# Editing an antibody Fv against a sliding clamp domain protein

The target was a DNA polymerase III beta sliding clamp N-terminal domain-containing protein from Alphaproteobacteria, or possibly one domain of it.

Target sequence: MELIVGARRITPSAIHRIAGGVTATLRGDALISLLDATFHGAGTIELSGGDLDRRPMDVAAIEMTGGETIVTLLCGGPAKPLM

Starting Fv: VH: EVQLVESGGGLVQPGGSLRLSCAASGFTLNLHLINWVRQAPGKGLEWVGEILSIGDLSTTHYAESVKGRFTISRDDSKNSLYLQMNSLKTEDTAVYYCARLNFGPYGIGDPNPYKAPWGQGTTVTVSS VL: DIVMTQTPLSLSVTPGQPASISCKSSQSLVGGSGYTYLNWVLQKPGQSPQRLIYEASNRDSGVPDRFSGSGSGTDFTLKISRVEAEDVGVYYCMQTLDLTTFGQGTKLEIK

Structure prediction before any mutation:
Amino acid sequence: MELIVGARRITPSAIHRIAGGVTATLRGDALISLLDATFHGAGTIELSGGDLDRRPMDVAAIEMTGGETIVTLLCGGPAKPLM
Amino acid sequence: EVQLVESGGGLVQPGGSLRLSCAASGFTLNLHLINWVRQAPGKGLEWVGEILSIGDLSTTHYAESVKGRFTISRDDSKNSLYLQMNSLKTEDTAVYYCARLNFGPYGIGDPNPYKAPWGQGTTVTVSS
Amino acid sequence: DIVMTQTPLSLSVTPGQPASISCKSSQSLVGGSGYTYLNWVLQKPGQSPQRLIYEASNRDSGVPDRFSGSGSGTDFTLKISRVEAEDVGVYYCMQTLDLTTFGQGTKLEIK
């Protein structure tokens, strides 16, 4: 499985299916491109392959550990804050 | 508390250089998109540029009016970013703000990602 | 660049009366995920700017409910149901879809 961020294809070092999305392990340029798309909506984030193929996704969580970054991507957008 | 504080403004002659600083507290600059915005006397807000940084990598973008003359950089050890302004013109006279204009997803190193702080500003005057 | 056009550029309002500010963008501010990248910012006299509204219609924390934002696509409106003296300042619409651009600002004054 790969991520599509705008026009770029990105292969995570690890990718795992979860309920409603995936977790992806990223670093370097791949990570910065994905976060840039998160802050600016001109880019899209999609999954290529699997049962969520070509589904729009949003970054829901990021965890940085030991020089690697695990990104949680969910269909239907990021979690909203409580009111 | 999430805060941004600018410093380094002053009086400079046309063609001169000046470096502004923006110190962040209450959050780390890593993984956040931070902007420079300026306001000329009696005028509206004008976006100057942005930086997004991850580890040793960064991406920057600049307004056309400053591209090639201004450079945004950061120093993670001080949780600070900088605006290097070269070849200054009288039209660069303004109050300069650093600001977090966008908020990221939950969990990007910030327990309150919906805050959008602006600094208090630092004044740059370019005059002969 | 996405151009942001505000109208009017100046408002003078009797206290307790409503105010309305229009903002138009040169292209849709709706991103690929359906998020609308339109914010409203207030700069009170002698102060730094502060965000009032994000995603066109959501009030920021601490913003009174007399402020409301509406619109989608390219046409947006900020309304103040009952203007108070503390609402004086310059109101900017701002897009963050493709880099960042501000409207010209609307100066709100009390009659």

Binder residues carry the prefix HC (heavy chain) or LC (light chain), and unprefixed residues belong to the target. Numbering is sequential along each chain and follows no antibody scheme.

The site comprised a helical stretch bearing I32, L35, D36, T38 and F39, the H40–A42 loop, a strand from M57 to M64, and loop residues around P78 and P81. Every structure and binding outcome here was computed, not measured. Each mutant was built from the best design so far, called the incumbent, and compared with it.

## CDR-H3 and the surrounding loops

Once HC Y106V + LC T96L was made, predicted binding stayed about level with the start. The edits exchanged a CDR-H3 aromatic ring for a small branched group and removed a CDR-L3 hydroxyl. Neither design could be placed reliably on the target, so contacts offered no explanation. The start remained the incumbent.

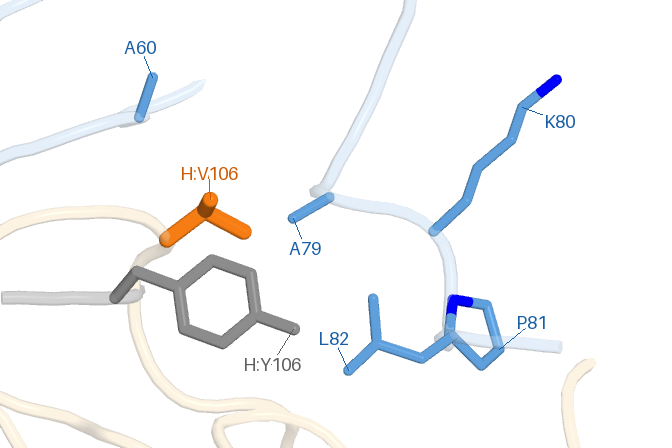
HC Y106V is shown with target A60 and A79–L82, with the old side chain gray, the new one orange and target residues blue. Dashes in these pictures mark polar contacts in a single prediction; some don't hold up in repeat predictions, and the text doesn't count them.

For HC G107F + LC S33T, the predicted consequence was better binding. The complex now had a credible arrangement: HC F107 rested on I62, while LC T33 lay against P56, M57 and D58 and hydrogen-bonded to D58. Phenylalanine may have supplied a hydrophobic anchor and restrained CDR-H3, and threonine's extra methyl may have helped seat CDR-L1. Their contributions could not be separated, and both were carried forward.

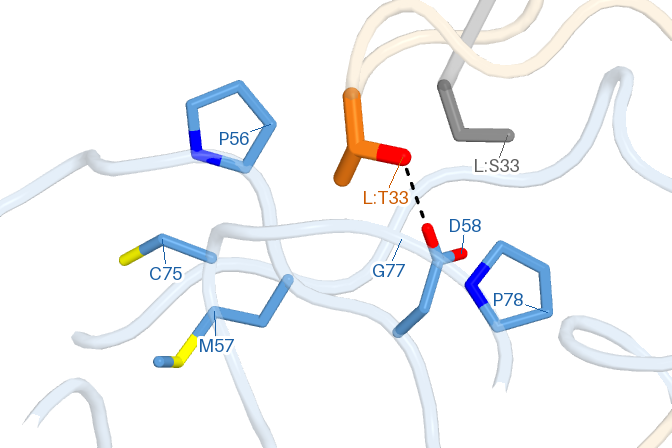
LC S33T is shown with target P56, M57, D58 and P78.

What HC E50Q + HC T59F did to modelled binding was reduce it sharply. In the incumbent's CDR-H2, HC E50 hydrogen-bonded to H40 and HC T59 grazed D36. The mutant lost any dependable placement. A bulky nonpolar ring beside an aspartate was one possible cause, although the accompanying loss of charge confounded that reading. Both edits were dropped.

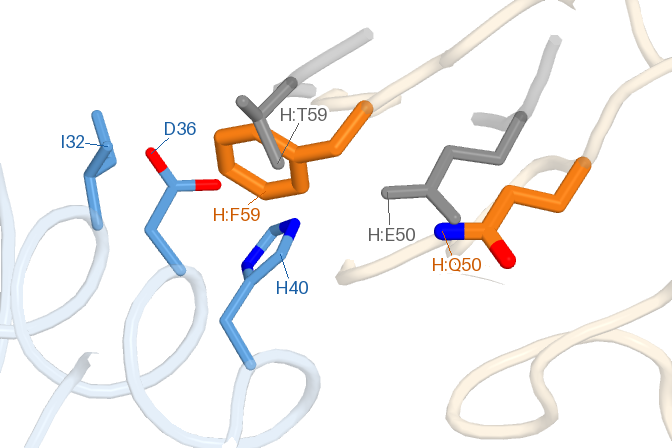
HC E50Q + HC T59F is shown with target I32, D36 and H40.

Modelling HC P105F + LC Y37I suggested poorer binding. HC F105 kept proline's contacts with T38, F39, V59 and I62, but LC I37 only brushed H40, whereas tyrosine had covered G41. HC I108 also lost its backbone hydrogen bond with I62 and its contact with E63. A new backbone bond between LC G32 and G41 apparently did not compensate, and the pair was discarded.

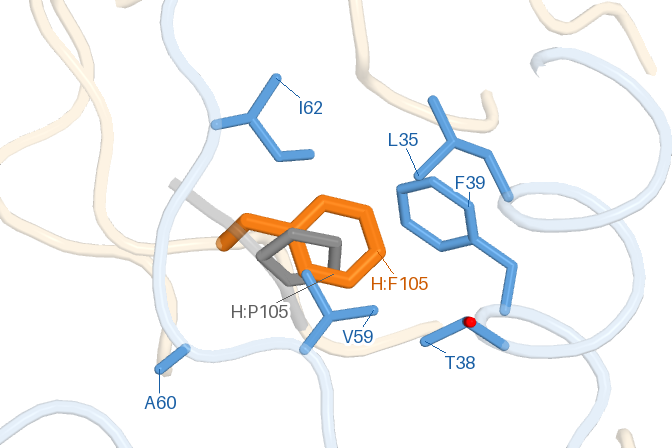
HC P105F is shown with target T38, F39, V59 and I62.

Introducing HC L31W + LC L99S kept predicted affinity about the same. Where leucine had met only M64, HC W31 also reached target L31, L35, I62 and T69. LC S99 turned a glancing contact with H40 into a backbone hydrogen bond, while HC Y114 lost its bond to the K80 backbone. The wider footprint brought no clear benefit, so the incumbent stayed.

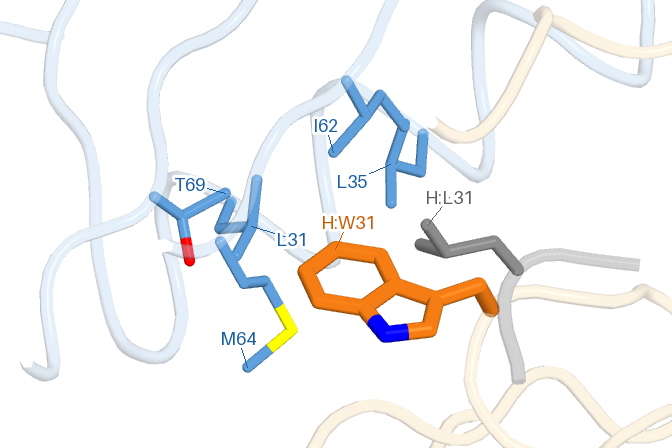
HC L31W is shown with target L31, L35, I62, M64 and T69.

HC E50Y was computed to be a probably neutral change. Glutamate's hydrogen bond to H40 gave way to ring packing on H40 and a hydrogen bond to D36, and HC T59 settled against D36. This looked like an even trade and was not kept. It implied that negative charge at HC position 50 was dispensable, shifting suspicion for the earlier sharp loss toward HC T59F.

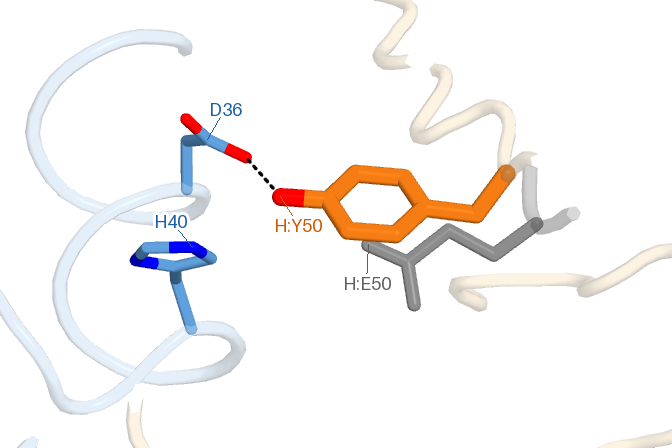
HC E50Y is shown with target D36 and H40.

## The target strand and its flanks

Once LC Y35R was made, the predicted interaction was strengthened. Tyrosine had lain against P78, whereas arginine only skimmed P78 and D58. HC Y106 gained contact with A61, and HC L31 replaced HC I54 against L35. Arginine's slight contacts explained little, but a positive charge near acidic D58 plausibly helped, since electrostatic attraction does not require tight packing. This mutant became the incumbent.

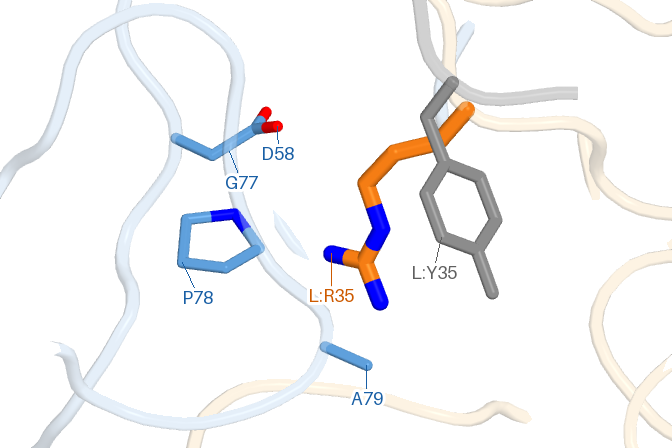
LC Y35R is shown with target D58, G77, P78 and A79.

With HC P105H + HC I108P, computed binding worsened. HC H105 hydrogen-bonded to the T38 backbone but gave up proline's contacts with A61 and I62. HC P108 still touched I62, yet lost isoleucine's backbone bond to it and the contact with E63. The backbone bond from HC Y106 to A60 went too. Proline has no amide hydrogen to donate, so it may have disrupted this pairing along the strand. Neither edit was kept.

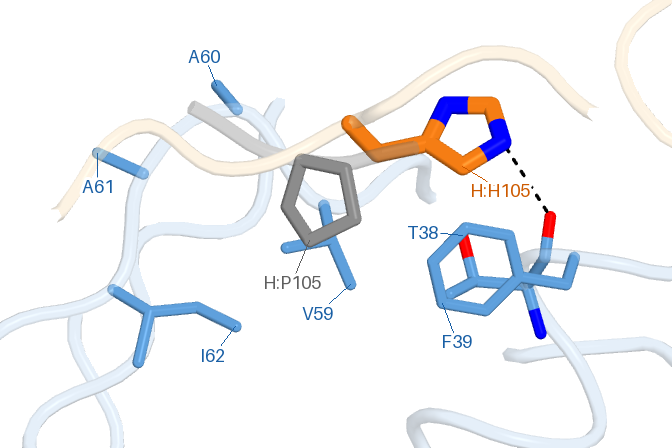
HC P105H is shown with target T38, F39 and V59–I62.

The predicted effect of HC H32M was to reduce binding. This CDR-H1 histidine had only grazed F39, and methionine made no lasting contact. Among the shifts farther away, HC L57 left D29 and HC Y106 lost its backbone bond with A60. The direct contacts hardly accounted for the decline, so histidine may instead have supported neighbouring loops. The edit was rejected.

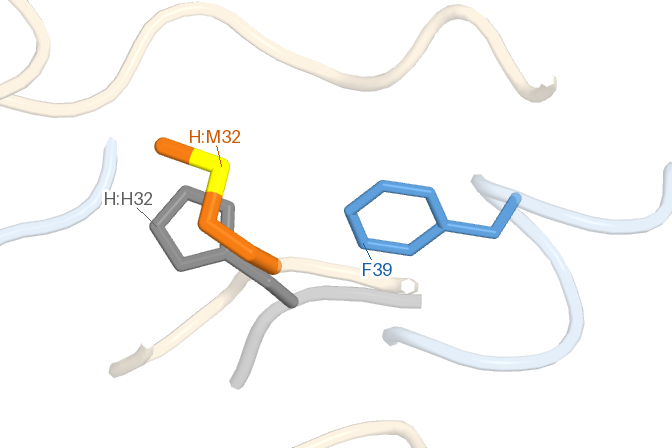
HC H32M is shown with target F39.

Evaluating HC L31G + LC L97F suggested better binding in the model. HC G31 retained only faint contacts where leucine had pressed on L35 and M64, and HC I54 returned to L35. LC F97 preserved leucine's packing and backbone bonds with G41 and A42. Glycine may have made room for CDR-H2, or the flat ring may have fitted better over G41, but neither edit was tested alone. Both entered the incumbent.

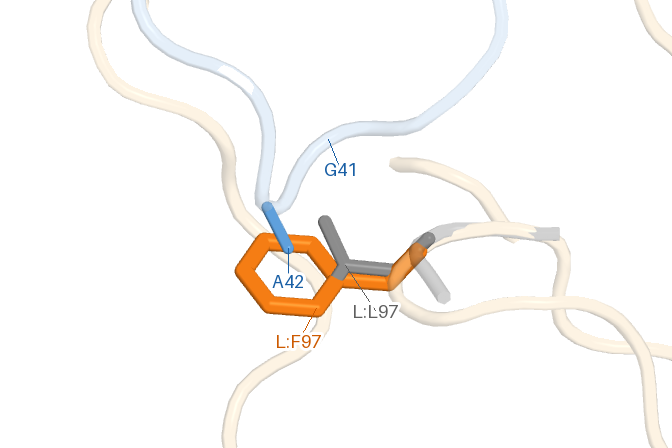
LC L97F is shown with target G41 and A42.

Introducing HC P105D + LC G32S lowered predicted affinity. HC P105 had nestled among T38, F39, V59, A61 and I62, whereas aspartate held no stable contact, as might be expected of a charge facing a largely nonpolar patch. HC Y106 moved onto T38 and V59 and lost its backbone bond with A60. LC S32, like glycine before it, met the target only lightly. The pair was dropped.

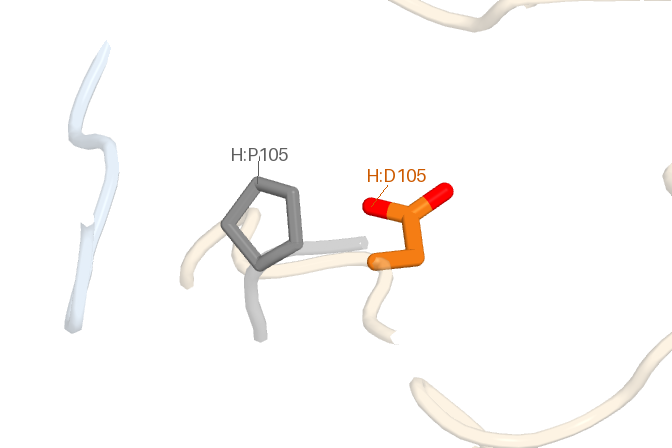
HC P105D is shown with the old binder laid onto the new pose and no target residue close enough to draw.

LC F97Y was predicted to be roughly neutral. Tyrosine kept the same packing and backbone bonds with G41 and A42, although HC L33 slipped off H40. The added hydroxyl found no evident partner on the target, consistent with a position that made its hydrogen bonds through the main chain. Phenylalanine stayed.

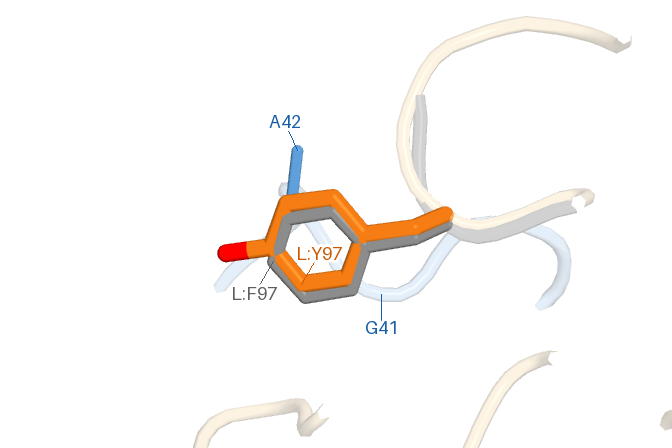
LC F97Y is shown with target G41 and A42.

Once HC P105Y was made, the modelled interaction was preserved at about the incumbent's level. Tyrosine covered most of proline's patch, leaving A61 but adding L35 and A60, while HC F107 shifted from F39 to M64. The patch could evidently accept a large ring, which hinted that LC Y37I had been the costlier partner of HC P105F. Proline was retained.

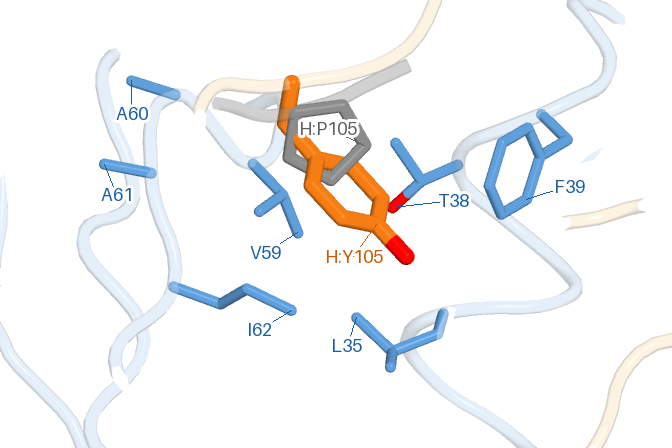
HC P105Y is shown with target L35, T38, F39 and V59–I62.

In the case of HC Y106P + HC Y114S, predicted binding worsened. HC Y106 had made backbone bonds with both A60 and I62. Proline touched A60 but kept only the bond to I62, as its missing amide hydrogen would suggest. HC S114 lost tyrosine's contact with P81, and CDR-H3 packing on F39, A61 and I62 thinned. Either edit could have been responsible, and both were discarded.

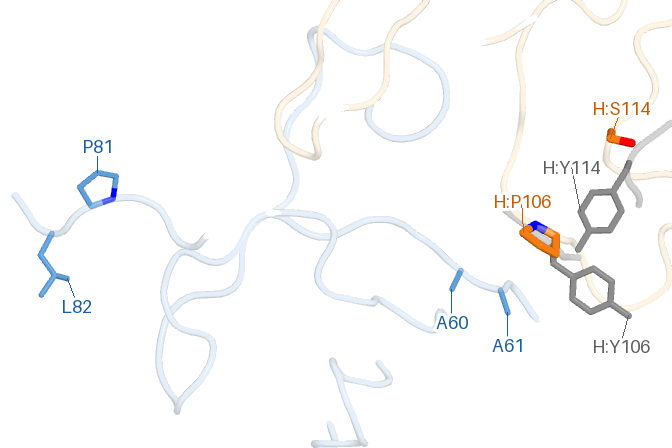
HC Y106P + HC Y114S is shown with target A60, A61, P81 and L82.

## Around the target helix and the H40 loop

What HC L52F did to predicted binding was essentially nothing. Leucine had contacted I32, L35 and D36, and phenylalanine kept the first two while exchanging D36 for F39. Nearby, HC L57 took over from HC I54 on I32. The hydrophobic CDR-H2 residues seemed able to share out the helix surface in more than one way. The incumbent stood.

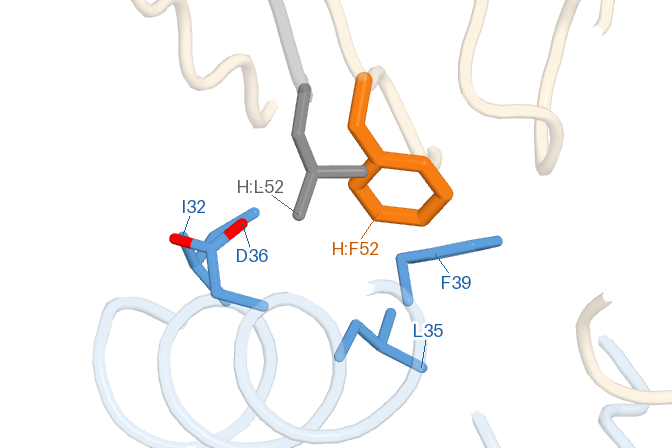
HC L52F is shown with target I32, L35, D36 and F39.

Modelling HC F107L + LC Y37F suggested little change in binding. HC L107 stayed on I62 and traded F39 for M64, while LC F37 lay against H40 and G41 just as tyrosine had. A hydrophobic side chain appeared sufficient at the first position, and a ring without its hydroxyl at the second. Neither edit was adopted.

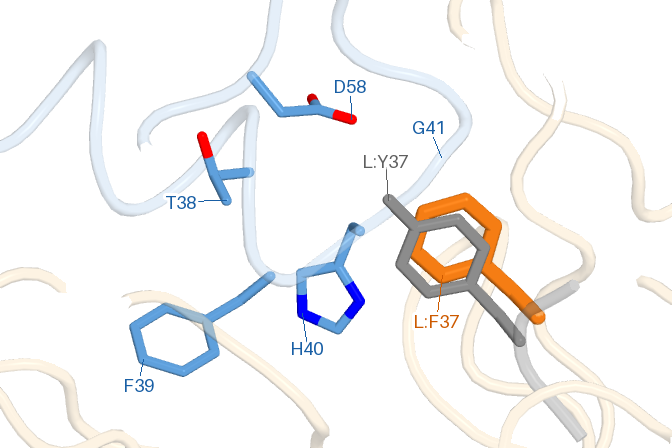
LC Y37F is shown with target T38–G41 and D58.

Introducing HC Y106F + LC G31A left expected affinity about where it was. HC F106 maintained the contact with A61 and the backbone bonds with A60 and I62, suggesting that the hydroxyl mattered little. LC A31 sat more firmly on G41 than glycine had. LC Y37 gained a hydrogen bond to the T38 backbone as LC T33 lost its bond to D58. The incumbent was unchanged.

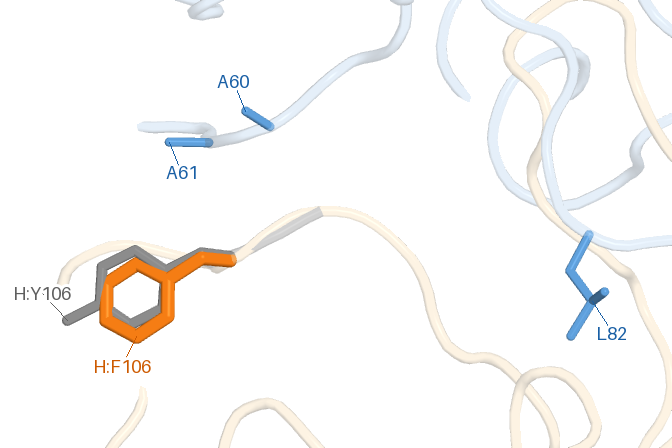
HC Y106F is shown with target A60, A61 and L82.

HC E50H + HC S53N came out of the prediction as probably neutral. HC H50 removed glutamate's negative charge from beside D36 but forfeited its hydrogen bond to H40, and HC L33, LC T96 and LC L99 also lost interactions with H40. HC N53 brushed I32 as serine had. Relief of repulsion may have offset the losses, and the edits were not kept.

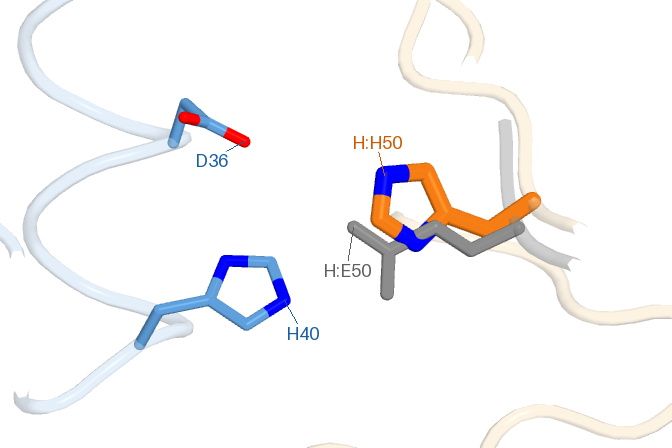
HC E50H is shown with target D36 and H40.

## The whole interface

The best design carried HC L31G + HC G107F + LC S33T + LC Y35R + LC L97F. It was predicted to bind far better than the start, with a confidently modelled interface in which LC R35 formed a salt bridge with D58.

Final Fv: VH: EVQLVESGGGLVQPGGSLRLSCAASGFTLNGHLINWVRQAPGKGLEWVGEILSIGDLSTTHYAESVKGRFTISRDDSKNSLYLQMNSLKTEDTAVYYCARLNFGPYFIGDPNPYKAPWGQGTTVTVSS VL: DIVMTQTPLSLSVTPGQPASISCKSSQSLVGGTGRTYLNWVLQKPGQSPQRLIYEASNRDSGVPDRFSGSGSGTDFTLKISRVEAEDVGVYYCMQTFDLTTFGQGTKLEIK

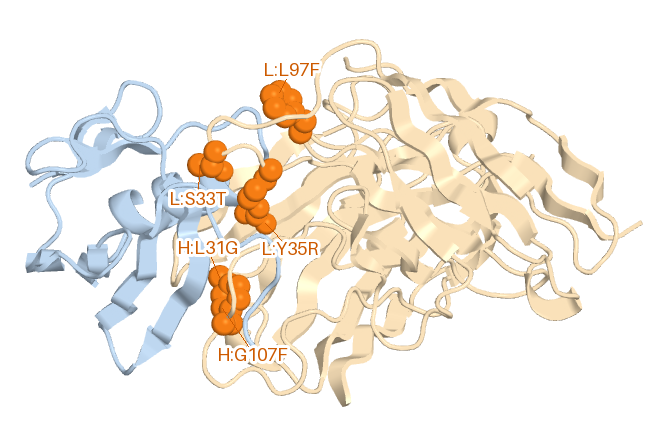
The final complex is shown with the target pale blue, the binder pale orange and side chains that differ from the start as orange spheres.

Along the target strand, the predictions favored a CDR-H3 whose backbone paired with A60 and I62 through HC positions 106 and 108. Every mutant that lost the A60 bond was predicted to bind worse. Beside that pairing, the nonpolar surface around F39 and I62 suited proline or tyrosine at HC 105 and phenylalanine or leucine at HC 107. Hydrophobic residues at HC 52 and HC 54 covered the helix at I32 and L35.

On the light chain side, the models favored threonine at LC 33 and a positive charge at LC 35 near D58, with aromatic rings at LC 37 and LC 97 against the H40–A42 loop. HC 50, facing D36 and H40, accepted glutamate, tyrosine or histidine.

The predictions argued against methionine in place of HC H32. With less certainty, because these edits came in pairs, they also disfavored proline at HC 106 or HC 108, aspartate or histidine at HC 105, a bulky ring at HC 59, and removal of the ring at LC 37 or HC 114. Overall, they favored intact backbone pairing, flanked by hydrophobic packing and a complementary charge at D58.